# Designing an antibody Fv against a YCII-related protein

A surface that mixes charge with hydrocarbon poses a chemical problem: a binder must cover the nonpolar patches without stranding charged groups away from water. This site on the YCII-related domain-containing protein of Streptomyces spiralis is such a surface. It is mostly helical, with acidic and basic side chains set among prolines, valines and leucines.

The target sequence is: MWYLVELEYIPDKFAPVRPDHRNYLVGLTREGKLGFAGRFDDDSGGVFLYGPGTEQELQTLMDNDPYILEGVVARRTVRPFVPGVAFGLLPEDHYE

The starting Fv, made of heavy and light variable domains, is: VH: EVQLQQSGTVLARPGASVKMSCEASGYTFTYYWLHWVKQRPGQGLEWIGAIWPSVGDTSYIQKFKGKAKLTAVTSTTSVYMELSSLTNEDSAVYYCTLYVFTLHKDYWGQGTLVTVSA VL: EIVLTQSPVTLSVTPGDSVSLSCRASRDVEGSFHWFQQTSHESPRLLIKYASKSMSGIPSRFSGSGSGTDFTLSINSVETEDFGMYFCQQADDGPYTFGGGTKLEIK

Predicted structure:
């Protein structure tokens, strides 16, 4: 199972948490539980592809996001997703 | 309950190596970075580095690259730090530490004292 | 690497005094900045995360403020259990770094 997640951020609250959020997401990609993550150009939110995993596992991972736990997310939408075509998006060193 | 249990005191000679352990329990070991911090007697804290246990991905501060090596064994939920080419400057307490996001809490091991003397 | 400079190095105070501890970062850390306490013979503990968010169970006399490069930990009416070491940490850019510490001691 895969889930496509969109988060809307609360302005002025997310930036201090971003390093923890980024480190968590990097760890999830290493674990094979996150296909990609990115933010909108205006920093209003982000998009995340969680999976593969069980629905219960992926729900736990989404809820453990530092942005969710620190209360900096105004809105979350979650949709079941079937991955299709992808490329390499970023150079390896972009995560830092 | 989350616990980080560290190995006991080490007495070593200059030039030797030491390997210490941090056994983790009470949380999902593979979902968090585990960090290491040095504290010399009467001095401040120094961040050494961190490890993502499942794949062994590591990050180190420049001072400790080549000095410290972090490894993990997921079957025993343990992280190890090896310090090489020991000098008197390596005499310190070494802590493993963890932040658990769902509990909004930090956890620290009790520390491992390393003493390097001729 | 981001250098954190804490001042003063030592504060000698009487219980009941109010104090401020300063930490300056060598570049903007965007509030990814934490304060730790270490009383004798114990592991450090996190007091304040993200410059101003108190950790659960931390007495209300502790508060944090600041942004960018200048951060302050305030202790209103110091109690005897507060004596010890205080460290700032930045977590904005790896590698993470700590300040040199401020010792809070009884006058």
């Amino acid at each position: 199972m895969w889930y496509l997640v969109e988060l809307e951020y609360i302005p002025d609250k997310f930036a201090p948490v971003r390093p923890d959020h980024r480190n968590y997401l990097v760890g999830l990609t290493r674990e094979g539980k996150l296909g990609f993550a990115g933010r909108f150009d205006d920093d209003s939110g982000g998009v995340f592809l969680y999976g593969p995993g069980t629905e219960q596992e992926l729900q736990t991972l989404m809820d453990n996001d530092p942005y969710i736990l620190e209360g900096v997310v105004a809105r979350r939408t979650v949709r079941p997703f079937v991955p299709g075509v992808a490329f390499g998006l970023l150079p390896e060193d972009h995560y830092e | 309950e989350v616990q980080l249990q560290q190995s006991g005191t080490v007495l070593a000679r200059p030039g030797a190596s030491v390997k210490m352990s941090c056994e983790a329990s009470g949380y999902t070991f593979t979902y968090y970075w585990l960090h290491w911090v040095k504290q010399r007697p009467g001095q401040g804290l120094e961040w050494i580095g961190a490890i993502w246990p499942s794949v062994g991905d590591t990050s180190y501060i420049q001072k400790f690259k080549g000095k410290a090596k972090l490894t993990a064994v997921t079957s025993t939920t343990s992280v190890y730090m090896e310090l090489s080419s020991l000098t008197n400057e390596d005499s310190a307490v070494y802590y493993c530490t963890l932040y658990v996001f769902t509990l909004h809490k930090d956890y620290w091991g009790q520390g491992t004292l390393v003493t390097v003397s001729a | 690497e981001i250098v954190l400079t804490q001042s003063p190095v030592t504060l000698s105070v009487t219980p009941g005094d109010s104090v401020s501890l300063s930490c300056r970062a060598s570049r903007d850390v965007e509030g990814s900045f934490h304060w730790f306490q270490q009383t004798s013979h114990e592991s450090p503990r996190l007091l304040i995360k993200y410059a101003s968010k108190s950790m659960s169970g931390i007495p209300s006399r502790f508060s944090g403020s600041g942004s960018g490069t200048d951060f302050t930990l305030s202790i209103n009416s110091v109690e005897t259990e507060d004596f010890g070491m205080y460290f700032c940490q930045q977590a904005d850019d790896g590698p993470y770094t700590f300040g040199g510490g401020t010792k809070l001691e009884i006058k």

All structures and binding outcomes here are computational estimates, and none has been measured. Binder residues are marked heavy or light and numbered sequentially along each chain, not by an antibody scheme. The CDRs are the antibody's binding loops. Each trial makes a mutation in the baseline, meaning the best design so far, and is compared with it.

1. Does heavy Ser54→Met, in CDR-H2, make this Fv a weaker binder? Yes, it is predicted to be far weaker. The serine hydroxyl forms a hydrogen bond with target Glu31, which the longer, nonpolar methionine side chain cannot replace. That loss and the added bulk are plausible causes, but the mutant complex cannot be modelled reliably enough to tell. Serine stays.

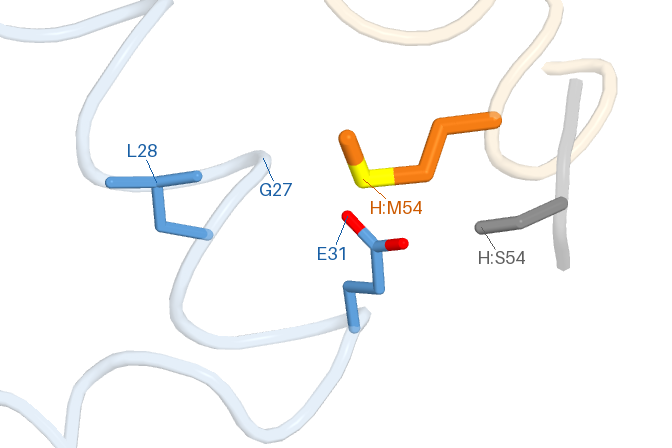
Heavy Ser54→Met, with the old side chain in gray, the new one in orange, and target Gly27, Leu28 and Glu31 in blue. Here and below, any dashes link polar atoms that lie close in one sampled model; the text goes by what most predictions agree on, which may be fewer bonds.

2. Does heavy Tyr31→Asp, in CDR-H1, bring about stronger binding than the baseline's? No, predicted binding weakens. The tyrosine donates a hydrogen bond to target Glu57 and rests against target Leu61. No dependable placement emerges for the mutant, but aspartate would offer the leucine little surface and would put negative charge near the glutamate. Tyrosine is kept.

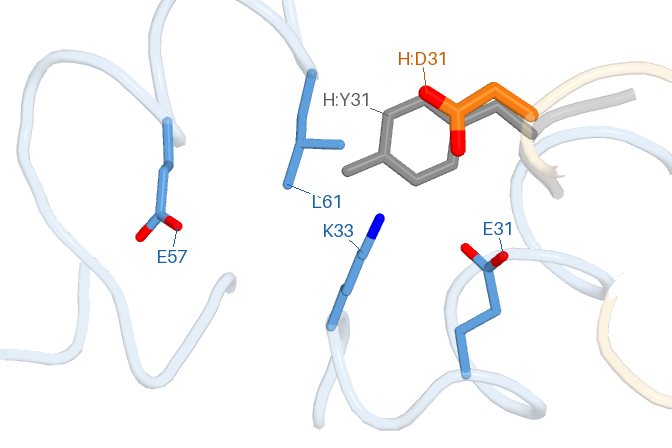
Heavy Tyr31→Asp, with target Glu31, Lys33, Glu57 and Leu61.

3. Would light Tyr50→Trp, in CDR-L2, help or hurt the interaction? Hurt, and badly, according to the prediction. The tyrosine lies against target Pro16, Val17, Asp20 and Glu70, and hydrogen-bonds to that aspartate. Tryptophan is also aromatic, but it is larger and lacks the hydroxyl, so it may not fit this niche. Its own contacts are uncertain, and the mutation is dropped.

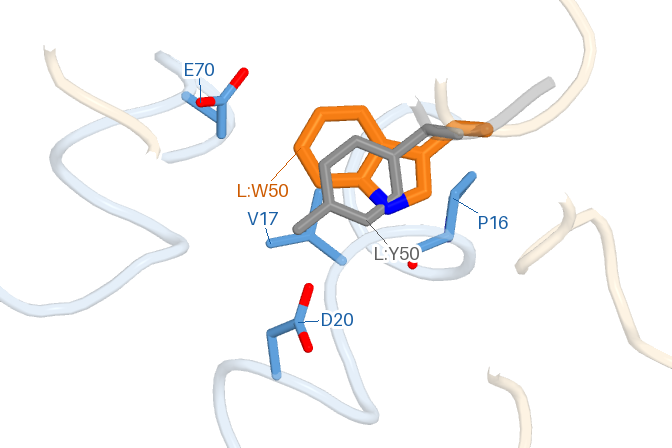
Light Tyr50→Trp, with target Pro16, Val17, Asp20 and Glu70.

4. True or false: light Tyr50→Ile would cost the Fv some of its binding. True; binding is lost in the model. Isoleucine is nonpolar but has neither the tyrosine's flat ring nor a hydrogen-bond donor for target Asp20. With no trustworthy structure of the mutant, one can only infer that hydrophobicity alone is insufficient here. The baseline stands.

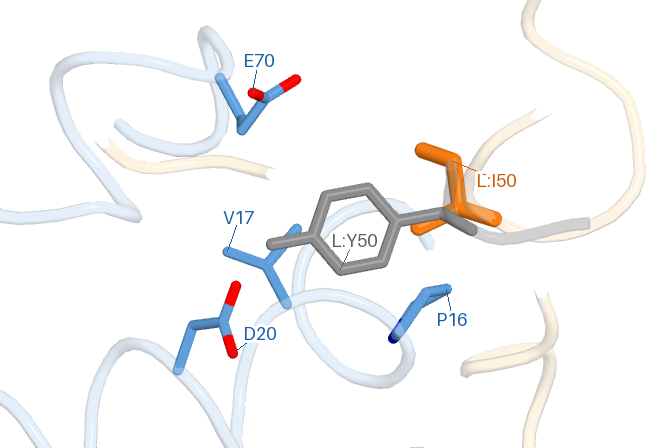
Light Tyr50→Ile, beside target Pro16, Val17, Asp20 and Glu70.

5. If light Tyr50→Asn is introduced, does binding go down? Yes, computed binding drops sharply. Asparagine can form hydrogen bonds, but it is probably too short to reach target Asp20 as tyrosine does, or to cover target Pro16 and Val17. How this mutant sits on the target is unresolved, and tyrosine remains.

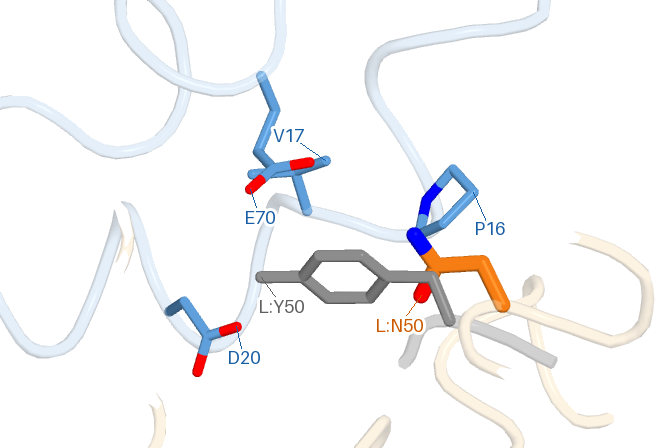
Light Tyr50→Asn, shown with target Pro16, Val17, Asp20 and Glu70.

6. Does heavy Thr30→Ile, in CDR-H1, make the Fv a weaker binder? No, predicted binding is essentially unchanged. Threonine and isoleucine both merely graze target Glu31, which may be why trading a hydroxyl for hydrocarbon matters little. Neighbouring heavy Tyr31 gains contact with that glutamate, to no evident benefit. The mutation is not carried forward.

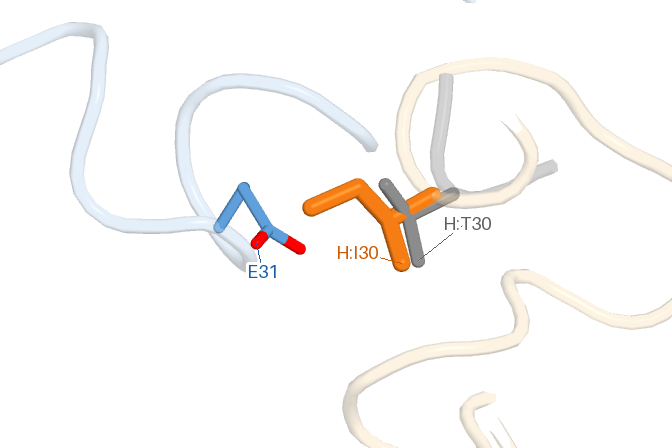
Heavy Thr30→Ile, with target Glu31.

7. Does heavy Asp57→Leu, in CDR-H2, bring about stronger binding than the baseline's? Yes, stronger binding is predicted. Aspartate forms a salt bridge with target Arg30, whereas leucine lies against the same arginine, and heavy Trp52 gains contact with target Tyr24. A salt bridge can be worth little once both charges have shed water, so nonpolar packing may be the better bargain here. Heavy Leu57 joins the baseline.

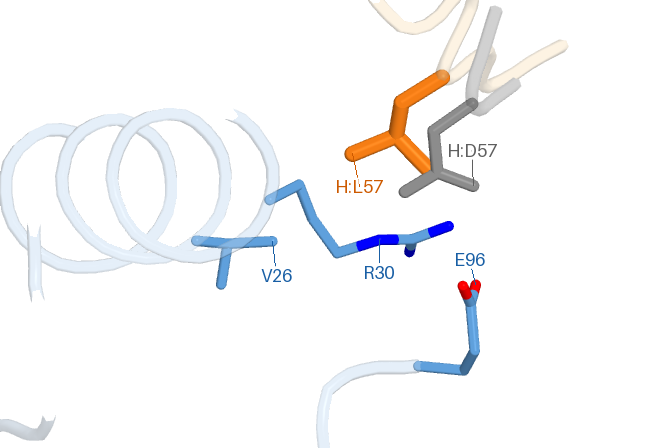
Heavy Asp57→Leu, with target Val26, Arg30 and Glu96.

8. Would heavy Phe101→Met, in CDR-H3, help or hurt the interaction? Neither, really, in the prediction. Although the phenylalanine meets target Asp20, Pro66 and Leu69 in the starting complex, in this baseline's model it only brushes Leu69, as does methionine. Exchanging one lightly engaged nonpolar group for another plausibly changes little. Phenylalanine stays.

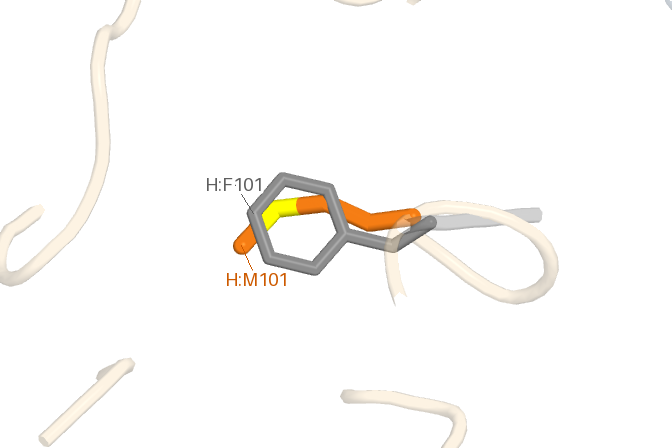
Heavy Phe101→Met, with no target residue near enough to be drawn.

9. True or false: heavy Thr28→Ser, in CDR-H1, would cost the Fv some of its binding. False; it is predicted to gain binding. Neither residue keeps a steady hold on the target, so direct contacts do not explain the result. Nearby, heavy Tyr31 gains packing against target Glu31 and a hydrogen bond from its backbone to target Asn64, while light Lys49 loses packing against target Glu70. Removing a methyl group may let the loop settle differently. Heavy Ser28 is carried forward.

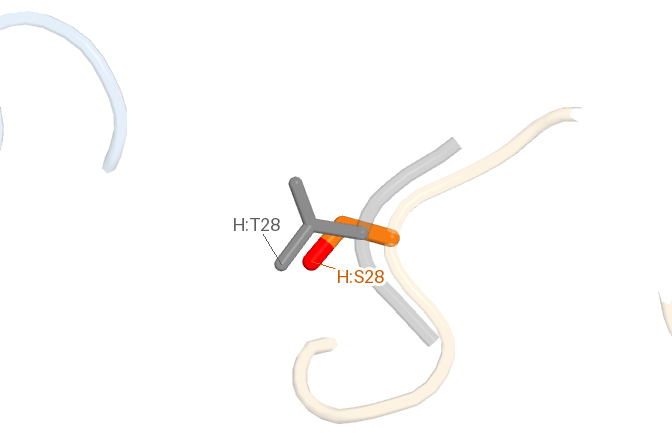
Heavy Thr28→Ser, with no target residue close enough to appear.

10. If light Tyr50→Val is introduced, does binding go down? Yes, it drops in the model. Valine still touches target Pro16 but gives up target Val17, Asp20 and Glu70, including the hydrogen bond to the aspartate. Heavy Tyr31 loses its newly gained contacts, and heavy Tyr32 loses a hydrogen bond to target Asn64. A new salt bridge from light Lys49 to target Asp20 apparently cannot compensate, and tyrosine is retained.

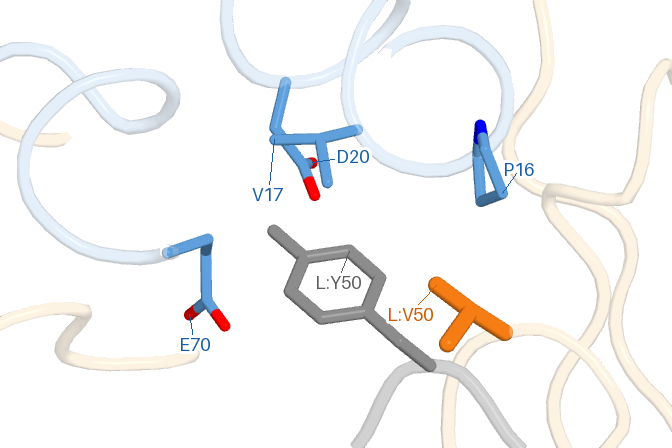
Light Tyr50→Val, with target Pro16, Val17, Asp20 and Glu70.

11. Does heavy Thr102→Lys, in CDR-H3, make the Fv a weaker binder? No, it is predicted to be a stronger one. Threonine sits against target Asn64, while the longer lysine reaches target Asp63 and Leu69. Its hydrocarbon stem may suit the leucine and its charge the acidic surroundings, though it shows no salt bridge. Elsewhere, light Lys49 pairs with target Asp20, and the light Asp92 backbone hydrogen-bonds to target Arg22, while heavy Tyr31 and Tyr32 let go of target Asn64. The benefit may therefore be spread across the interface. Heavy Lys102 enters the baseline.

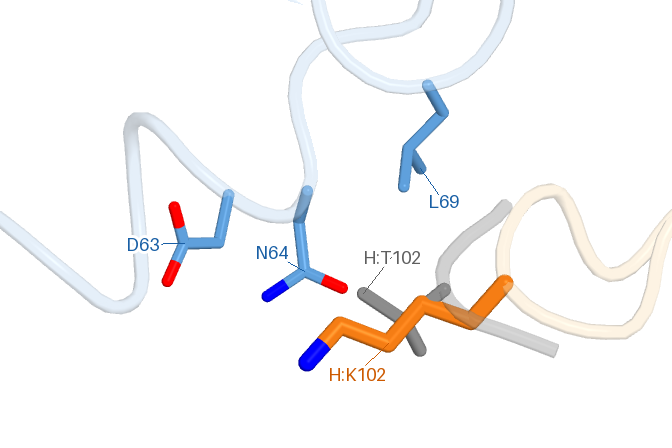
Heavy Thr102→Lys, with target Asp63, Asn64 and Leu69.

12. Does light Gly31→Val, in CDR-L1, bring about stronger binding than the baseline's? No, computed binding weakens. Glycine scarcely reaches target Pro16 and valine makes fuller contact with it, so the contacts do not account for the loss. Perhaps the loop needs a backbone shape that glycine allows and a branched side chain resists. Glycine stays.

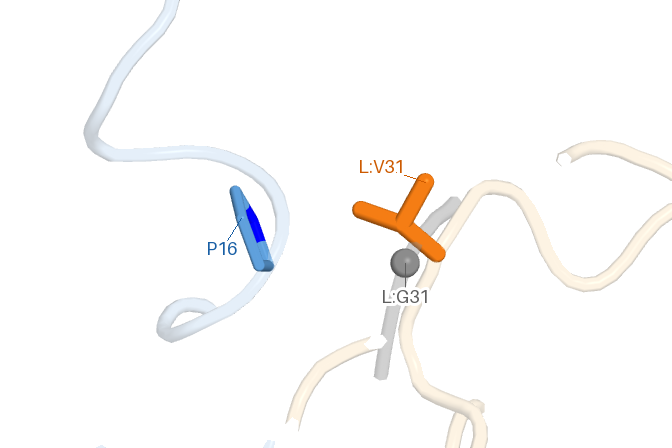
Light Gly31→Val, with target Pro16.

13. Would heavy Leu57→Phe help or hurt the interaction? Neither, as far as the prediction shows. The ring keeps leucine's contact with target Arg30 and extends to target Val26. Leucine seems already to supply the useful nonpolar surface at this position, and it remains in the baseline.

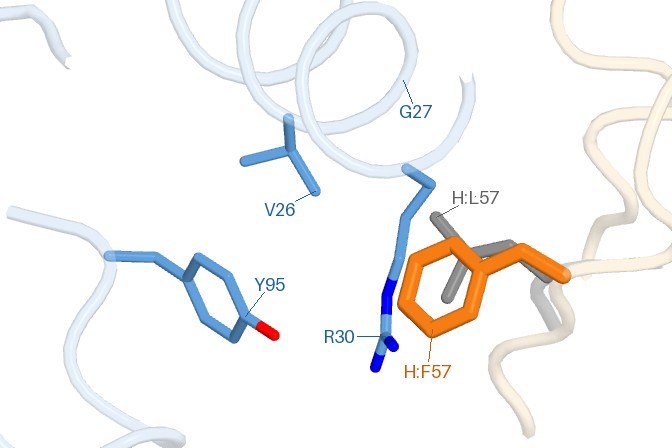
Heavy Leu57→Phe, with target Val26, Gly27, Arg30 and Tyr95.

14. True or false: heavy Phe101→Met, made in the present baseline, would cost the Fv some of its binding. True; a loss is predicted. Phenylalanine now nestles against target Asp20, Pro66 and Leu69, and methionine reaches the same residues. Light Lys53 gains packing against target Glu70, but light Ser32 parts from target Pro19 and light Asp92 loses its hydrogen bond to target Arg22. The contrast with trial 8 suggests that a rigid ring outperforms a flexible chain when this position is fully engaged. Phenylalanine is kept.

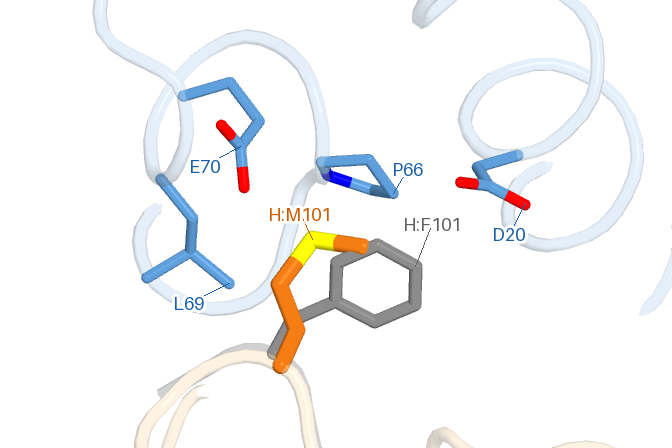
Heavy Phe101→Met, with target Asp20, Pro66, Leu69 and Glu70.

15. If light Ser32→Ala is introduced in CDR-L1, does binding go down? No, it is expected to hold steady. Both small side chains rest against target Pro19, so the hydroxyl appears dispensable. The hydrogen bond from the light Asp92 backbone to target Arg22 disappears here too, suggesting that its loss alone does not explain trial 14. The baseline keeps serine.

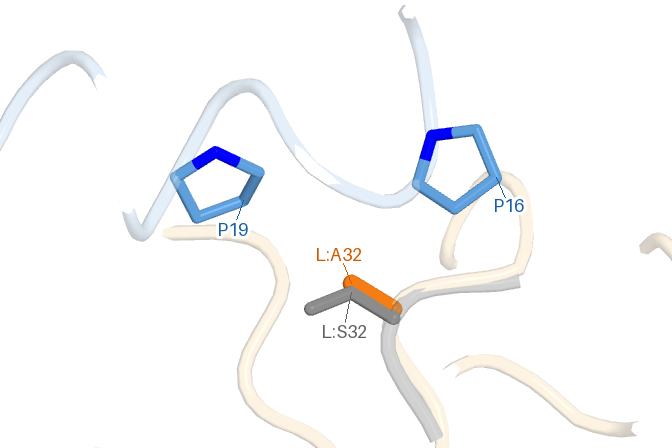
Light Ser32→Ala, with target Pro16 and Pro19.

The best design overall carries heavy Thr28→Ser, Asp57→Leu and Thr102→Lys, with the light chain unchanged. It is predicted to bind far better than the starting Fv, and its interface is modelled with confidence.

Its sequence is: VH: EVQLQQSGTVLARPGASVKMSCEASGYSFTYYWLHWVKQRPGQGLEWIGAIWPSVGLTSYIQKFKGKAKLTAVTSTTSVYMELSSLTNEDSAVYYCTLYVFKLHKDYWGQGTLVTVSA VL: EIVLTQSPVTLSVTPGDSVSLSCRASRDVEGSFHWFQQTSHESPRLLIKYASKSMSGIPSRFSGSGSGTDFTLSINSVETEDFGMYFCQQADDGPYTFGGGTKLEIK

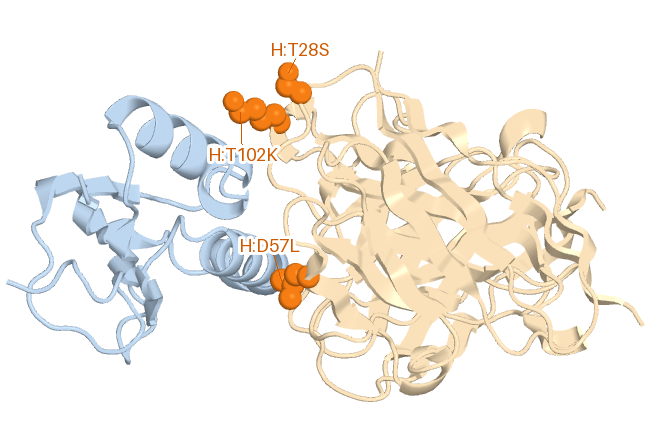
The whole final complex, with the target in pale blue, the binder in pale orange, and side chains that differ from the start as orange spheres.

On the light chain, the predictions favor tyrosine at position 50, where it covers target Pro16, Val17 and Glu70 and hydrogen-bonds to target Asp20. They prefer glycine to valine at light 31 and accept serine or alanine at light 32. In the final model, light Lys49 and Lys53 form salt bridges with target Asp20 and Glu70 respectively, light Tyr96 and heavy Trp33 hold target Asn23, and heavy Trp52 lies along the helix from target Tyr24 to Glu31, though no trial tests these positions.

On the heavy chain, the predictions favor a small hydrogen-bond donor at 54 for target Glu31, tyrosine at 31 against target Leu61, and leucine or phenylalanine at 57 against target Arg30. They also favor phenylalanine at 101 over target Pro66 and Leu69, lysine at 102 beside target Asp63, and serine at 28, which seems to act indirectly. The changes to avoid are methionine at heavy 54 or at a fully engaged heavy 101, aspartate at heavy 31, valine at light 31, and replacements at light 50 that give up tyrosine's combination of ring and hydroxyl.